User: What is the target, and where does the binder sit?

Reply: It is a DUF952 domain-containing protein from an Armatimonadota bacterium. The site spans helices, strands and loops, mixing aromatic and aliphatic side chains with charged ones. All structures and binding outcomes here are computed predictions, not measurements.

User: The target sequence is: MESLYHITTGRDWEAAVASDTPYTLSTLGKTLDEVGFIHCSFAGQVARIANHFYRDQTGLVLLTIDPARLQSPVKVESVAGTDEQFPHLYGPLHPEAVVSCQEFAPGPDGVFTFGVRSES

The starting nanobody, numbered sequentially rather than by an antibody scheme, is: QVQLQESGGGLVQAGGSLRLSCAASGTSIRTMIAGWYRQAPGKEREFVATIGANGNTKYADSVKGRFTISRDNAKNTVYLQMNSLKPEDTAVYYCAVELTFPGSRKYWGQGTQVTVSS

Backbone model:
Amino acid sequence: MESLYHITTGRDWEAAVASDTPYTLSTLGKTLDEVGFIHCSFAGQVARIANHFYRDQTGLVLLTIDPARLQSPVKVESVAGTDEQFPHLYGPLHPEAVVSCQEFAPGPDGVFTFGVRSES
Amino acid sequence: QVQLQESGGGLVQAGGSLRLSCAASGTSIRTMIAGWYRQAPGKEREFVATIGANGNTKYADSVKGRFTISRDNAKNTVYLQMNSLKPEDTAVYYCAVELTFPGSRKYWGQGTQVTVSS
Repeated sequence: MESLYHITTGRDWEAAVASDTPYTLSTLGKTLDEVGFIHCSFAGQVARIANHFYRDQTGLVLLTIDPARLQSPVKVESVAGTDEQFPHLYGPLHPEAVVSCQEFAPGPDGVFTFGVRSES
Repeated sequence: QVQLQESGGGLVQAGGSLRLSCAASGTSIRTMIAGWYRQAPGKEREFVATIGANGNTKYADSVKGRFTISRDNAKNTVYLQMNSLKPEDTAVYYCAVELTFPGSRKYWGQGTQVTVSS
């Protein structure tokens, strides 16, 4: 399975890392306990999700997740109102599964971009 | 898009039981948070119970141990089993589902009346 991605705040991610506890947020404003899964994206979905839902947010980071290191199952499933499928992590995200955490901010035009490294 | 229809309300004596159903149409609610809320005359709408996509449940303290929320995704339906009913449970009960995107939106049913007589 290719890498998974999760958009969150640096504050929320650093809190999990600093306390050495699993990360348990799902989507903006919702917890894993409320939703039942952590919402993730494939590489090609990241910029679009950010531009539709995260434009009013600052202090974001993009987590790169190695699915081989996950301790909970990933289900690729549609969300209500769309046929598009997203990877959902049905359990907490442990820090050892996160291979990269990078600042994630829009460019000067207010648009998020994220490159797929298909030619390297 | 999604329409919710509650059923199963009515008049019941204290100590009795009712089972509410909420049938969803228009789209699958499988990955949504589903829940029940209630509003008594002259009061604010209050949380009763929710169930997440993985089956995790939450309950208001006032109903814990007496009410059970469940979902049947094959029937696109959410249930509330209400046992040991008390007069203070009298309210209009609303089903709601919530999208799990940032900036989430709730969809509400029209409500069903539950009246508990002593």

Does p.Phe101Leu/p.Ser104Phe give it better affinity?

Reply: No, predicted affinity is about equal. In CDR3, Leu101 keeps the phenylalanine's contacts with target Phe53 and Val79 and adds His39. Phe104 rests against target Thr27 and Lys30, where serine only grazed the lysine. The extra contacts bring no clear gain, so the starting design stays.

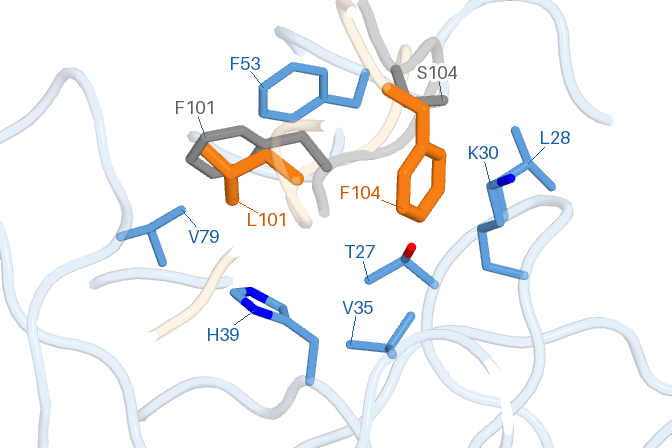
The p.Phe101Leu/p.Ser104Phe mutant, with old side chains gray, new ones orange, and target residues, including Lys30, His39 and Phe53, blue. Here and below, any dashes link polar atoms that lie close in one sampled model; the text goes by what most predictions agree on, which may be fewer bonds.

User: True or false: p.Leu99Asn/p.Phe101Trp would cost some binding.

Reply: False; it is predicted to gain binding. Trp101 keeps target Phe53 and trades Val79 for His39, Ile49 and Phe86, while Asn99 loosens the leucine's contact with target Ala80. The larger ring may fill this hydrophobic pocket better, but either CDR3 mutation could be responsible. Both are carried forward.

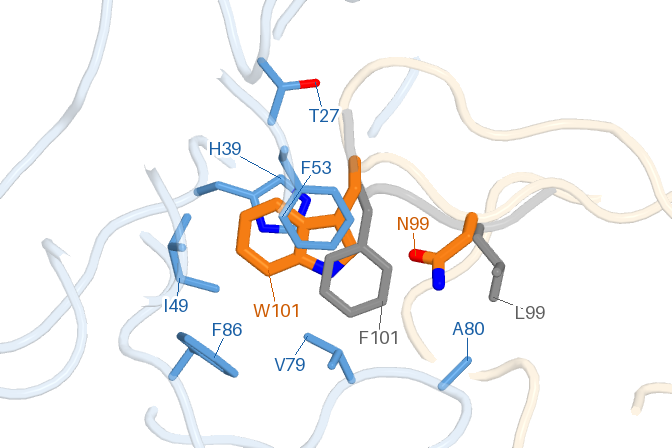
The p.Leu99Asn/p.Phe101Trp mutant with target His39, Ile49, Phe53, Ala80 and Phe86.

User: Describe how p.Arg105Lys binds compared with the best design so far.

Reply: It is expected to bind about as well. Neither side chain at this CDR3 position holds a steady contact with the target, and the positive charge is conserved. Arg105 stays.

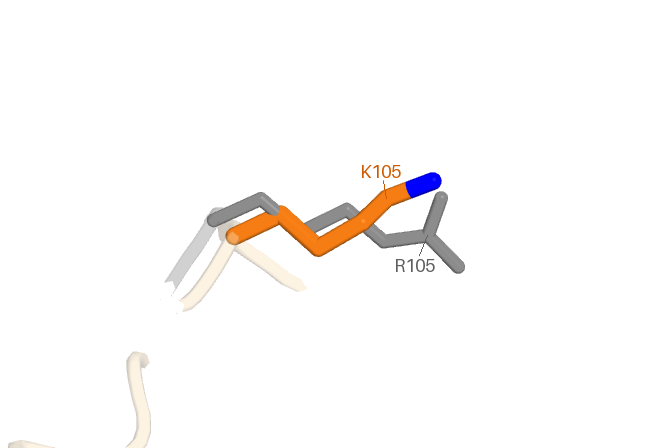
The p.Arg105Lys mutation, with no target residue near enough to draw.

User: After p.Glu98Trp/p.Trp101Met, how well does the nanobody bind?

Reply: Far less well, by prediction, and no reliable binding pose emerges. Beforehand, CDR3's Glu98 forms a salt bridge with target Lys30, and Trp101 occupies the pocket. Giving up the charge and the pocket's ring together may be too much, though their shares can't be separated.

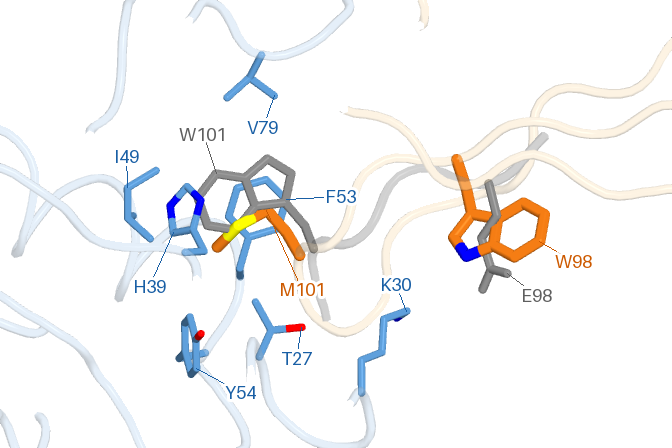
The p.Glu98Trp/p.Trp101Met mutant with target Lys30, His39, Ile49 and Phe53.

User: Does p.Gly52Asp/p.Asn54Asp improve affinity?

Reply: No, predicted affinity is far poorer, and the nanobody can't be placed with confidence. In the unmutated CDR2, Gly52 brushes target Glu34 and Val35, while Asn54 lies against target Gly36 and Tyr90. The new carboxylates may be repelled by the target's nearby Asp33 and Glu34.

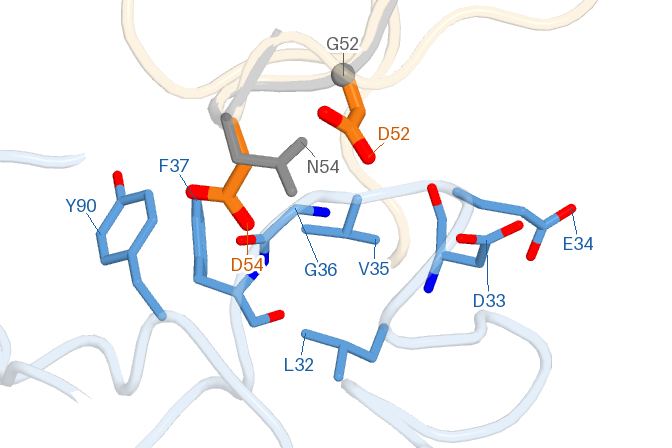
The p.Gly52Asp/p.Asn54Asp mutant laid onto the earlier pose, with target Asp33, Glu34, Val35 and Tyr90.

User: True or false: p.Asn56Lys/p.Glu98Arg would weaken binding.

Reply: True, much of the predicted binding is lost, leaving the pose uncertain. The mutations replace CDR2's Asn56, which hydrogen-bonds to target Asp33, and the salt-bridge partner of target Lys30. Lysine might seem to suit an aspartate, but Arg98 would put like charges together, a plausible cost.

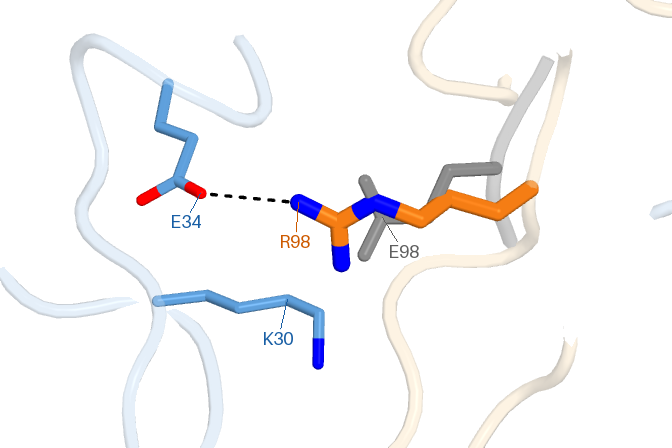
The p.Glu98Arg mutation with target Lys30 and Glu34.

User: How does p.Asn56Arg/p.Glu98Ser compare with the best design so far?

Reply: It is predicted to bind far more weakly, with no dependable pose. The partners of target Asp33 and Lys30 are again replaced. Serine is neutral, so repulsion at binder position 98 can't explain this result; lost polar contacts or the long Arg56 might.

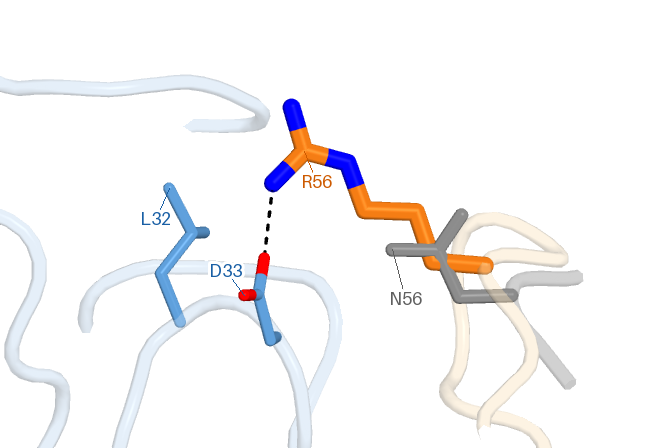
The p.Asn56Arg mutation with target Leu32 and Asp33.

User: After p.Ala53Ile/p.Asn54Gln, how well does it bind?

Reply: Probably far less well, as the prediction finds no convincing placement. Binder Ala53 makes a backbone-to-backbone hydrogen bond with target Val35 and touches Phe37, while binder Asn54 meets target Gly36 and Tyr90. Backbones that close may leave little room for larger side chains.

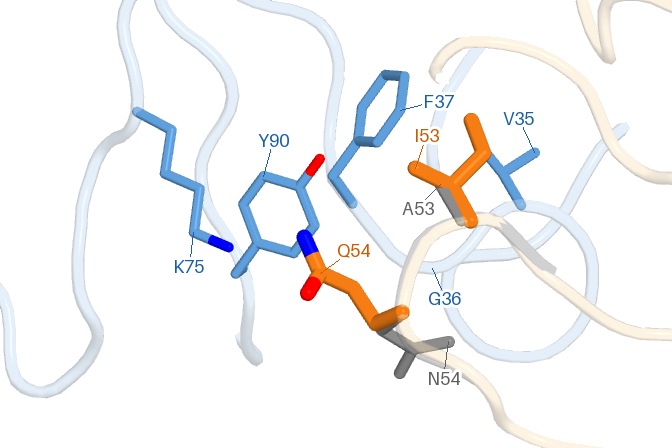
The p.Ala53Ile/p.Asn54Gln mutant laid onto the earlier pose, with target Val35, Gly36, Phe37 and Tyr90.

User: Does p.Thr100Ser give better affinity?

Reply: Yes, predicted affinity is better. CDR3's Ser100 keeps the threonine's backbone hydrogen bond to target Thr27 and its contact with Val35, but leaves His39, hydrogen bond included, for Phe37. Binder Trp101 now reaches target Val79, and binder Ser104 hydrogen-bonds to target Lys30. Dropping a methyl group may let the loop settle more snugly. Ser100 is carried forward.

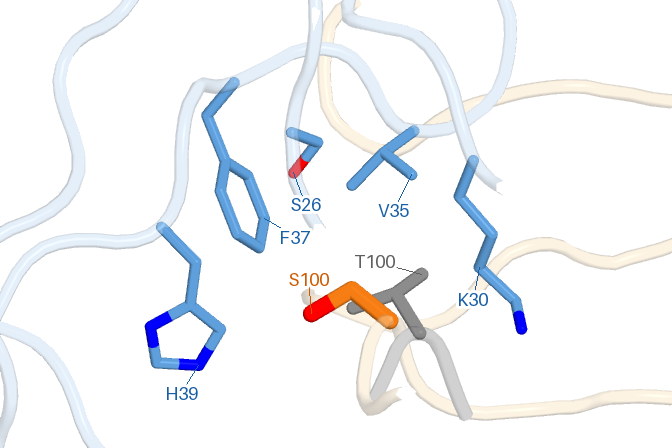
The p.Thr100Ser mutation with target Lys30, Val35, Phe37 and His39.

User: True or false: p.Pro102Ile/p.Ser104Lys would cost some binding.

Reply: True, and the predicted loss is large. Pro102 nestles against target Thr27, Leu28, Phe53 and Tyr54, of which isoleucine keeps only Phe53. Lys104 loses the serine's hydrogen bond to target Lys30. Proline's ring may shape CDR3, and the lysines may repel each other, so both mutations are suspects.

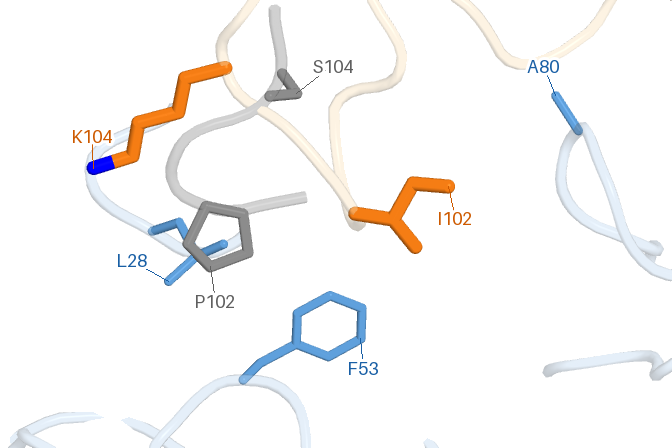
The p.Pro102Ile/p.Ser104Lys mutant with target Leu28, Phe53 and Ala80, the old binder laid onto the new pose.

User: Describe how p.Ala53Phe/p.Pro102Trp binds relative to the best design so far.

Reply: Far more weakly in the prediction, which gives no trustworthy pose. Bulky aromatics replace both the alanine beside target Val35 and Phe37 and the proline beside target Leu28 and Tyr54. Crowding at either spot could explain it.

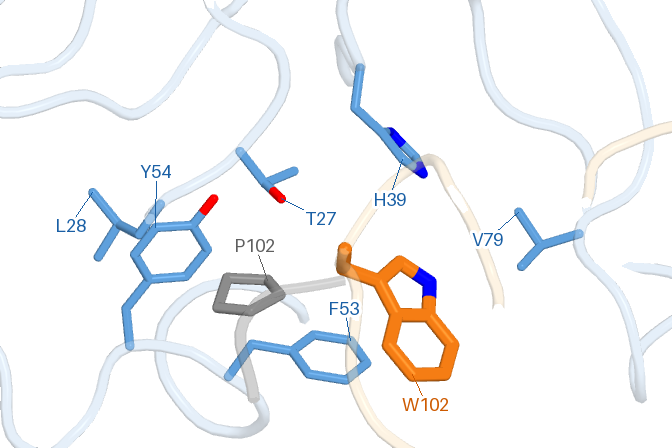
The p.Pro102Trp mutation laid onto the earlier pose, with target Thr27, Leu28, Phe53 and Tyr54.

User: After p.Asn99Glu/p.Trp101Phe, how well does it bind?

Reply: It is expected to bind far less well. Phe101 retains target His39, Phe53 and Val79 but loses Ile49, Phe86 and the backbone hydrogen bond to Lys30. Glu99, like the asparagine, only skims the target. The lost contacts are mostly at binder position 101, but that doesn't establish which mutation causes the loss.

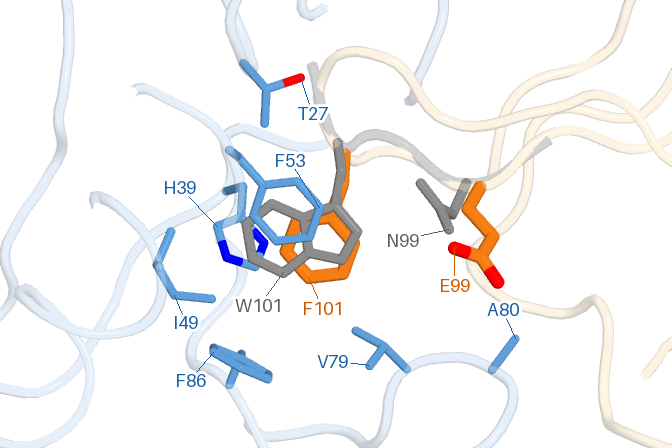
The p.Asn99Glu/p.Trp101Phe mutant with target Ile49, Phe53, Ala80 and Phe86.

User: Does p.Asn56Val/p.Trp101Glu raise affinity?

Reply: No, computed affinity is far poorer, and the pose is unresolved. Valine's side chain can't replace the asparagine's hydrogen bond to target Asp33. Glu101 would bring a charge among target Ile49, Phe53 and Phe86, where shedding its water is probably costly.

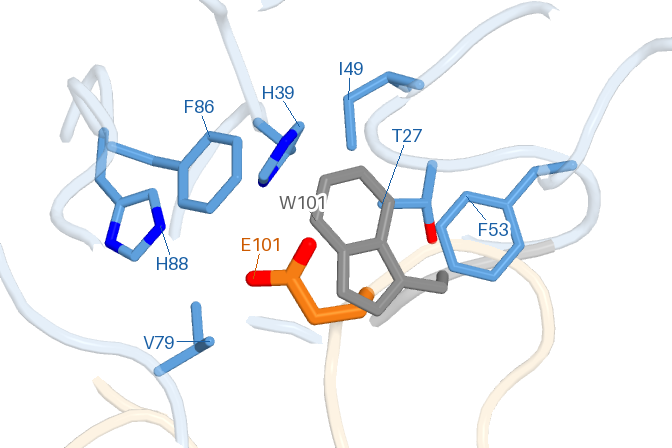
The p.Trp101Glu mutation with target His39, Ile49, Phe53 and Phe86.

User: True or false: p.Ile33Val/p.Ser100Asp would reduce binding.

Reply: False; predicted binding is retained. Asp100 keeps the serine's contacts and adds a hydrogen bond to target His39. In CDR1, the shorter Val33 holds target Val35 but loses Glu34, and binder Asn56 lets go of target Asp33. Gains and losses may cancel, and neither mutation is kept.

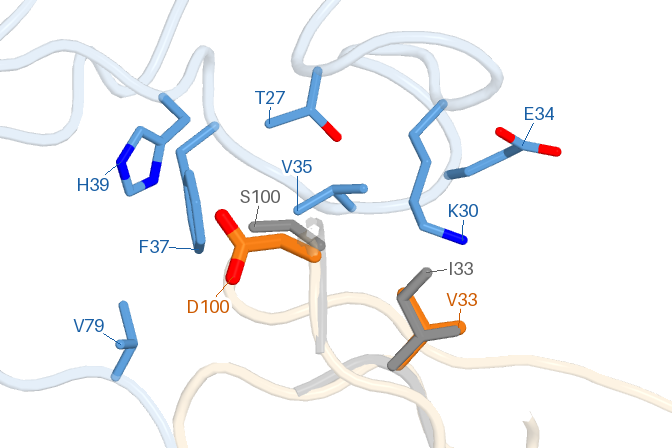
The p.Ile33Val/p.Ser100Asp mutant with target Glu34, Val35, Phe37 and His39.

User: How does p.Trp101Phe alone compare with the best design so far?

Reply: It is modelled to bind about equally. Phenylalanine keeps the tryptophan's contacts with target His39, Ile49, Phe53, Val79 and Phe86, plus the backbone bond to Lys30. Either ring seems to suffice here, which implicates Glu99, alone or in combination, in the p.Asn99Glu/p.Trp101Phe loss. Trp101 stays.

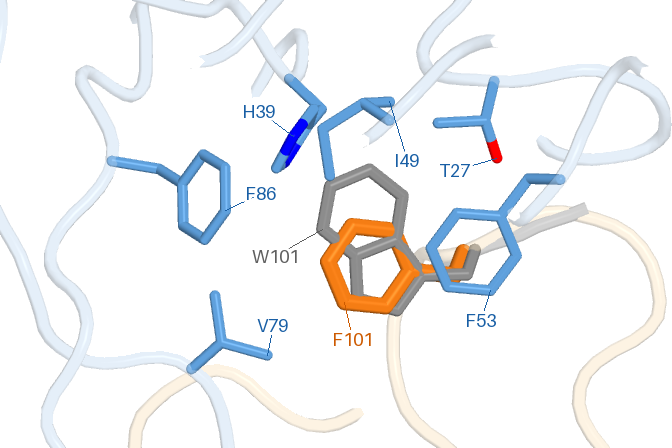
The p.Trp101Phe mutation with target His39, Ile49, Phe53, Val79 and Phe86.

User: After p.Glu98Trp alone, how well does it bind?

Reply: Less well than before, by prediction. Tryptophan gives up the salt bridge and merely grazes target Lys30, while binder Ile33 slips off target Glu34. The ring apparently supplies nothing to replace the charge pair.

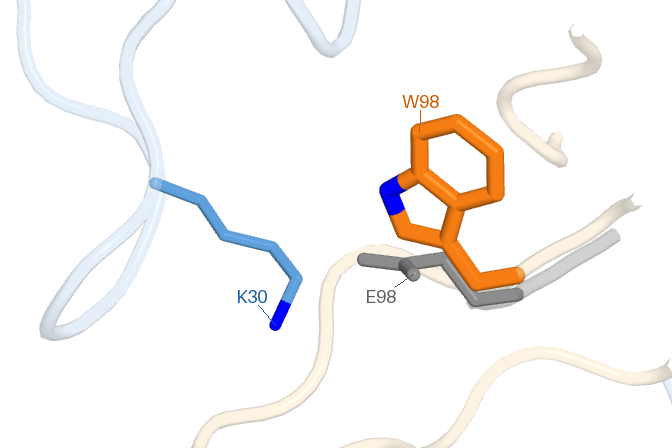
The p.Glu98Trp mutation with target Lys30.

User: Does p.Gly52Ala/p.Glu98Tyr give better affinity?

Reply: Yes, predicted affinity improves. Ala52 sits against target Val35, which glycine hardly reached. Tyr98 also gives up the salt bridge, but it lies against target Lys30 and Glu34 and hydrogen-bonds to the latter, perhaps supplying what tryptophan couldn't. Neither mutation can be credited alone, and both are carried forward.

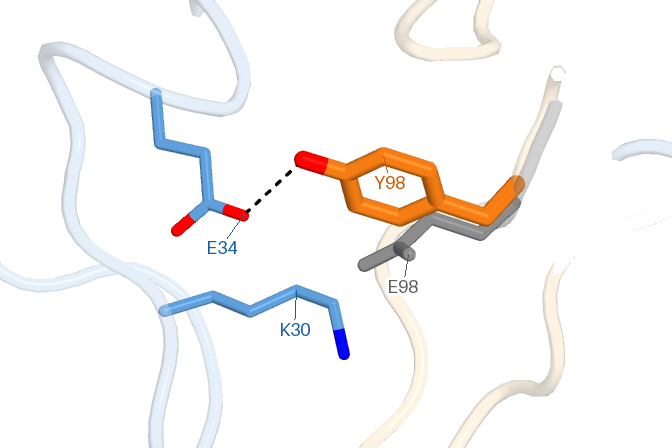
The p.Glu98Tyr mutation with target Lys30 and Glu34.

User: True or false: p.Ala53Leu/p.Tyr98Arg would cost some binding.

Reply: True, predicted binding falls steeply, and no credible pose is found. Leucine may crowd the alanine's spot by target Val35 and Phe37. Arginine removes the tyrosine's ring and, although it could pair with target Glu34, may be repelled by Lys30.

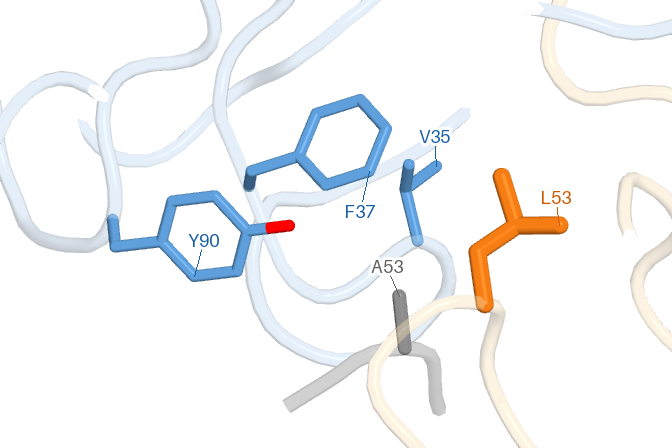
The p.Ala53Leu mutation with target Val35, Phe37 and Tyr90.

User: Describe how p.Arg30Met/p.Ala53Asn binds compared with the best design so far.

Reply: It is predicted to bind far more weakly, its placement uncertain. Methionine can't keep the salt bridge from CDR1's Arg30 to target Glu77, and asparagine enlarges the residue facing target Val35 and Phe37. Either could account for the drop.

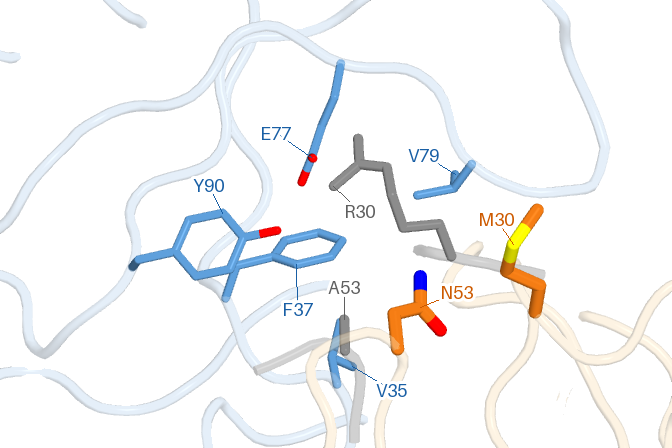
The p.Arg30Met/p.Ala53Asn mutant with target Val35, Phe37 and Glu77.

User: Which design is best overall?

Reply: The one carrying p.Gly52Ala/p.Glu98Tyr/p.Leu99Asn/p.Thr100Ser/p.Phe101Trp. It has a confidently modelled interface and is predicted to bind far better than the starting nanobody.

Its sequence is: QVQLQESGGGLVQAGGSLRLSCAASGTSIRTMIAGWYRQAPGKEREFVATIAANGNTKYADSVKGRFTISRDNAKNTVYLQMNSLKPEDTAVYYCAVYNSWPGSRKYWGQGTQVTVSS

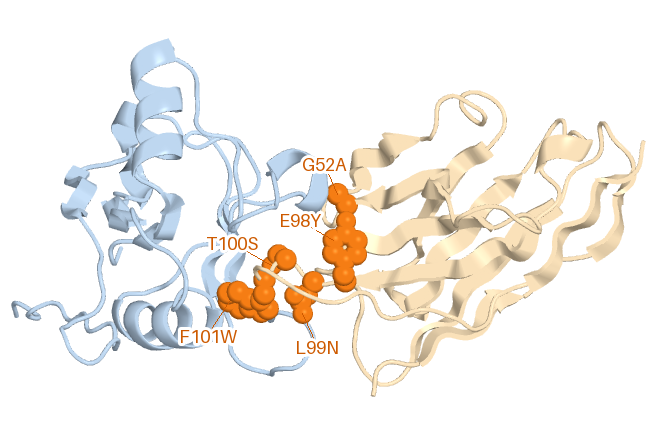
The whole final complex, with the target pale blue, the binder pale orange, and side chains that differ from the start as orange spheres.

User: What does this target want from a binder?

Reply: In CDR3, the predictions favor tryptophan or phenylalanine at 101, in the pocket of target His39, Ile49, Phe53, Val79 and Phe86, although leucine holds its own in an early paired mutant. Around it, they favor serine over threonine at 100, proline at 102, asparagine at 99, and Ser104 bonding to target Lys30. Position 98 seems to need a side chain that both lies against target Lys30 and makes a polar contact, as tyrosine and glutamate do.

In CDR2, they favor alanines at 52 and 53 against target Val35, and asparagines at 54 and 56 by target Tyr90 and Asp33. Salt bridges from binder Arg30 to target Glu77 and from binder Lys58 to target Asp33 also support the modelled interface.

They disfavor tryptophan at binder position 98. Mutants also fare badly with anything larger than alanine at 53, aspartates at 52 and 54, arginine at 98, glutamate at 99 or 101, or replacements for Arg30, Asn56 or Pro102. Those warnings come from paired mutations, so each is less certain on its own.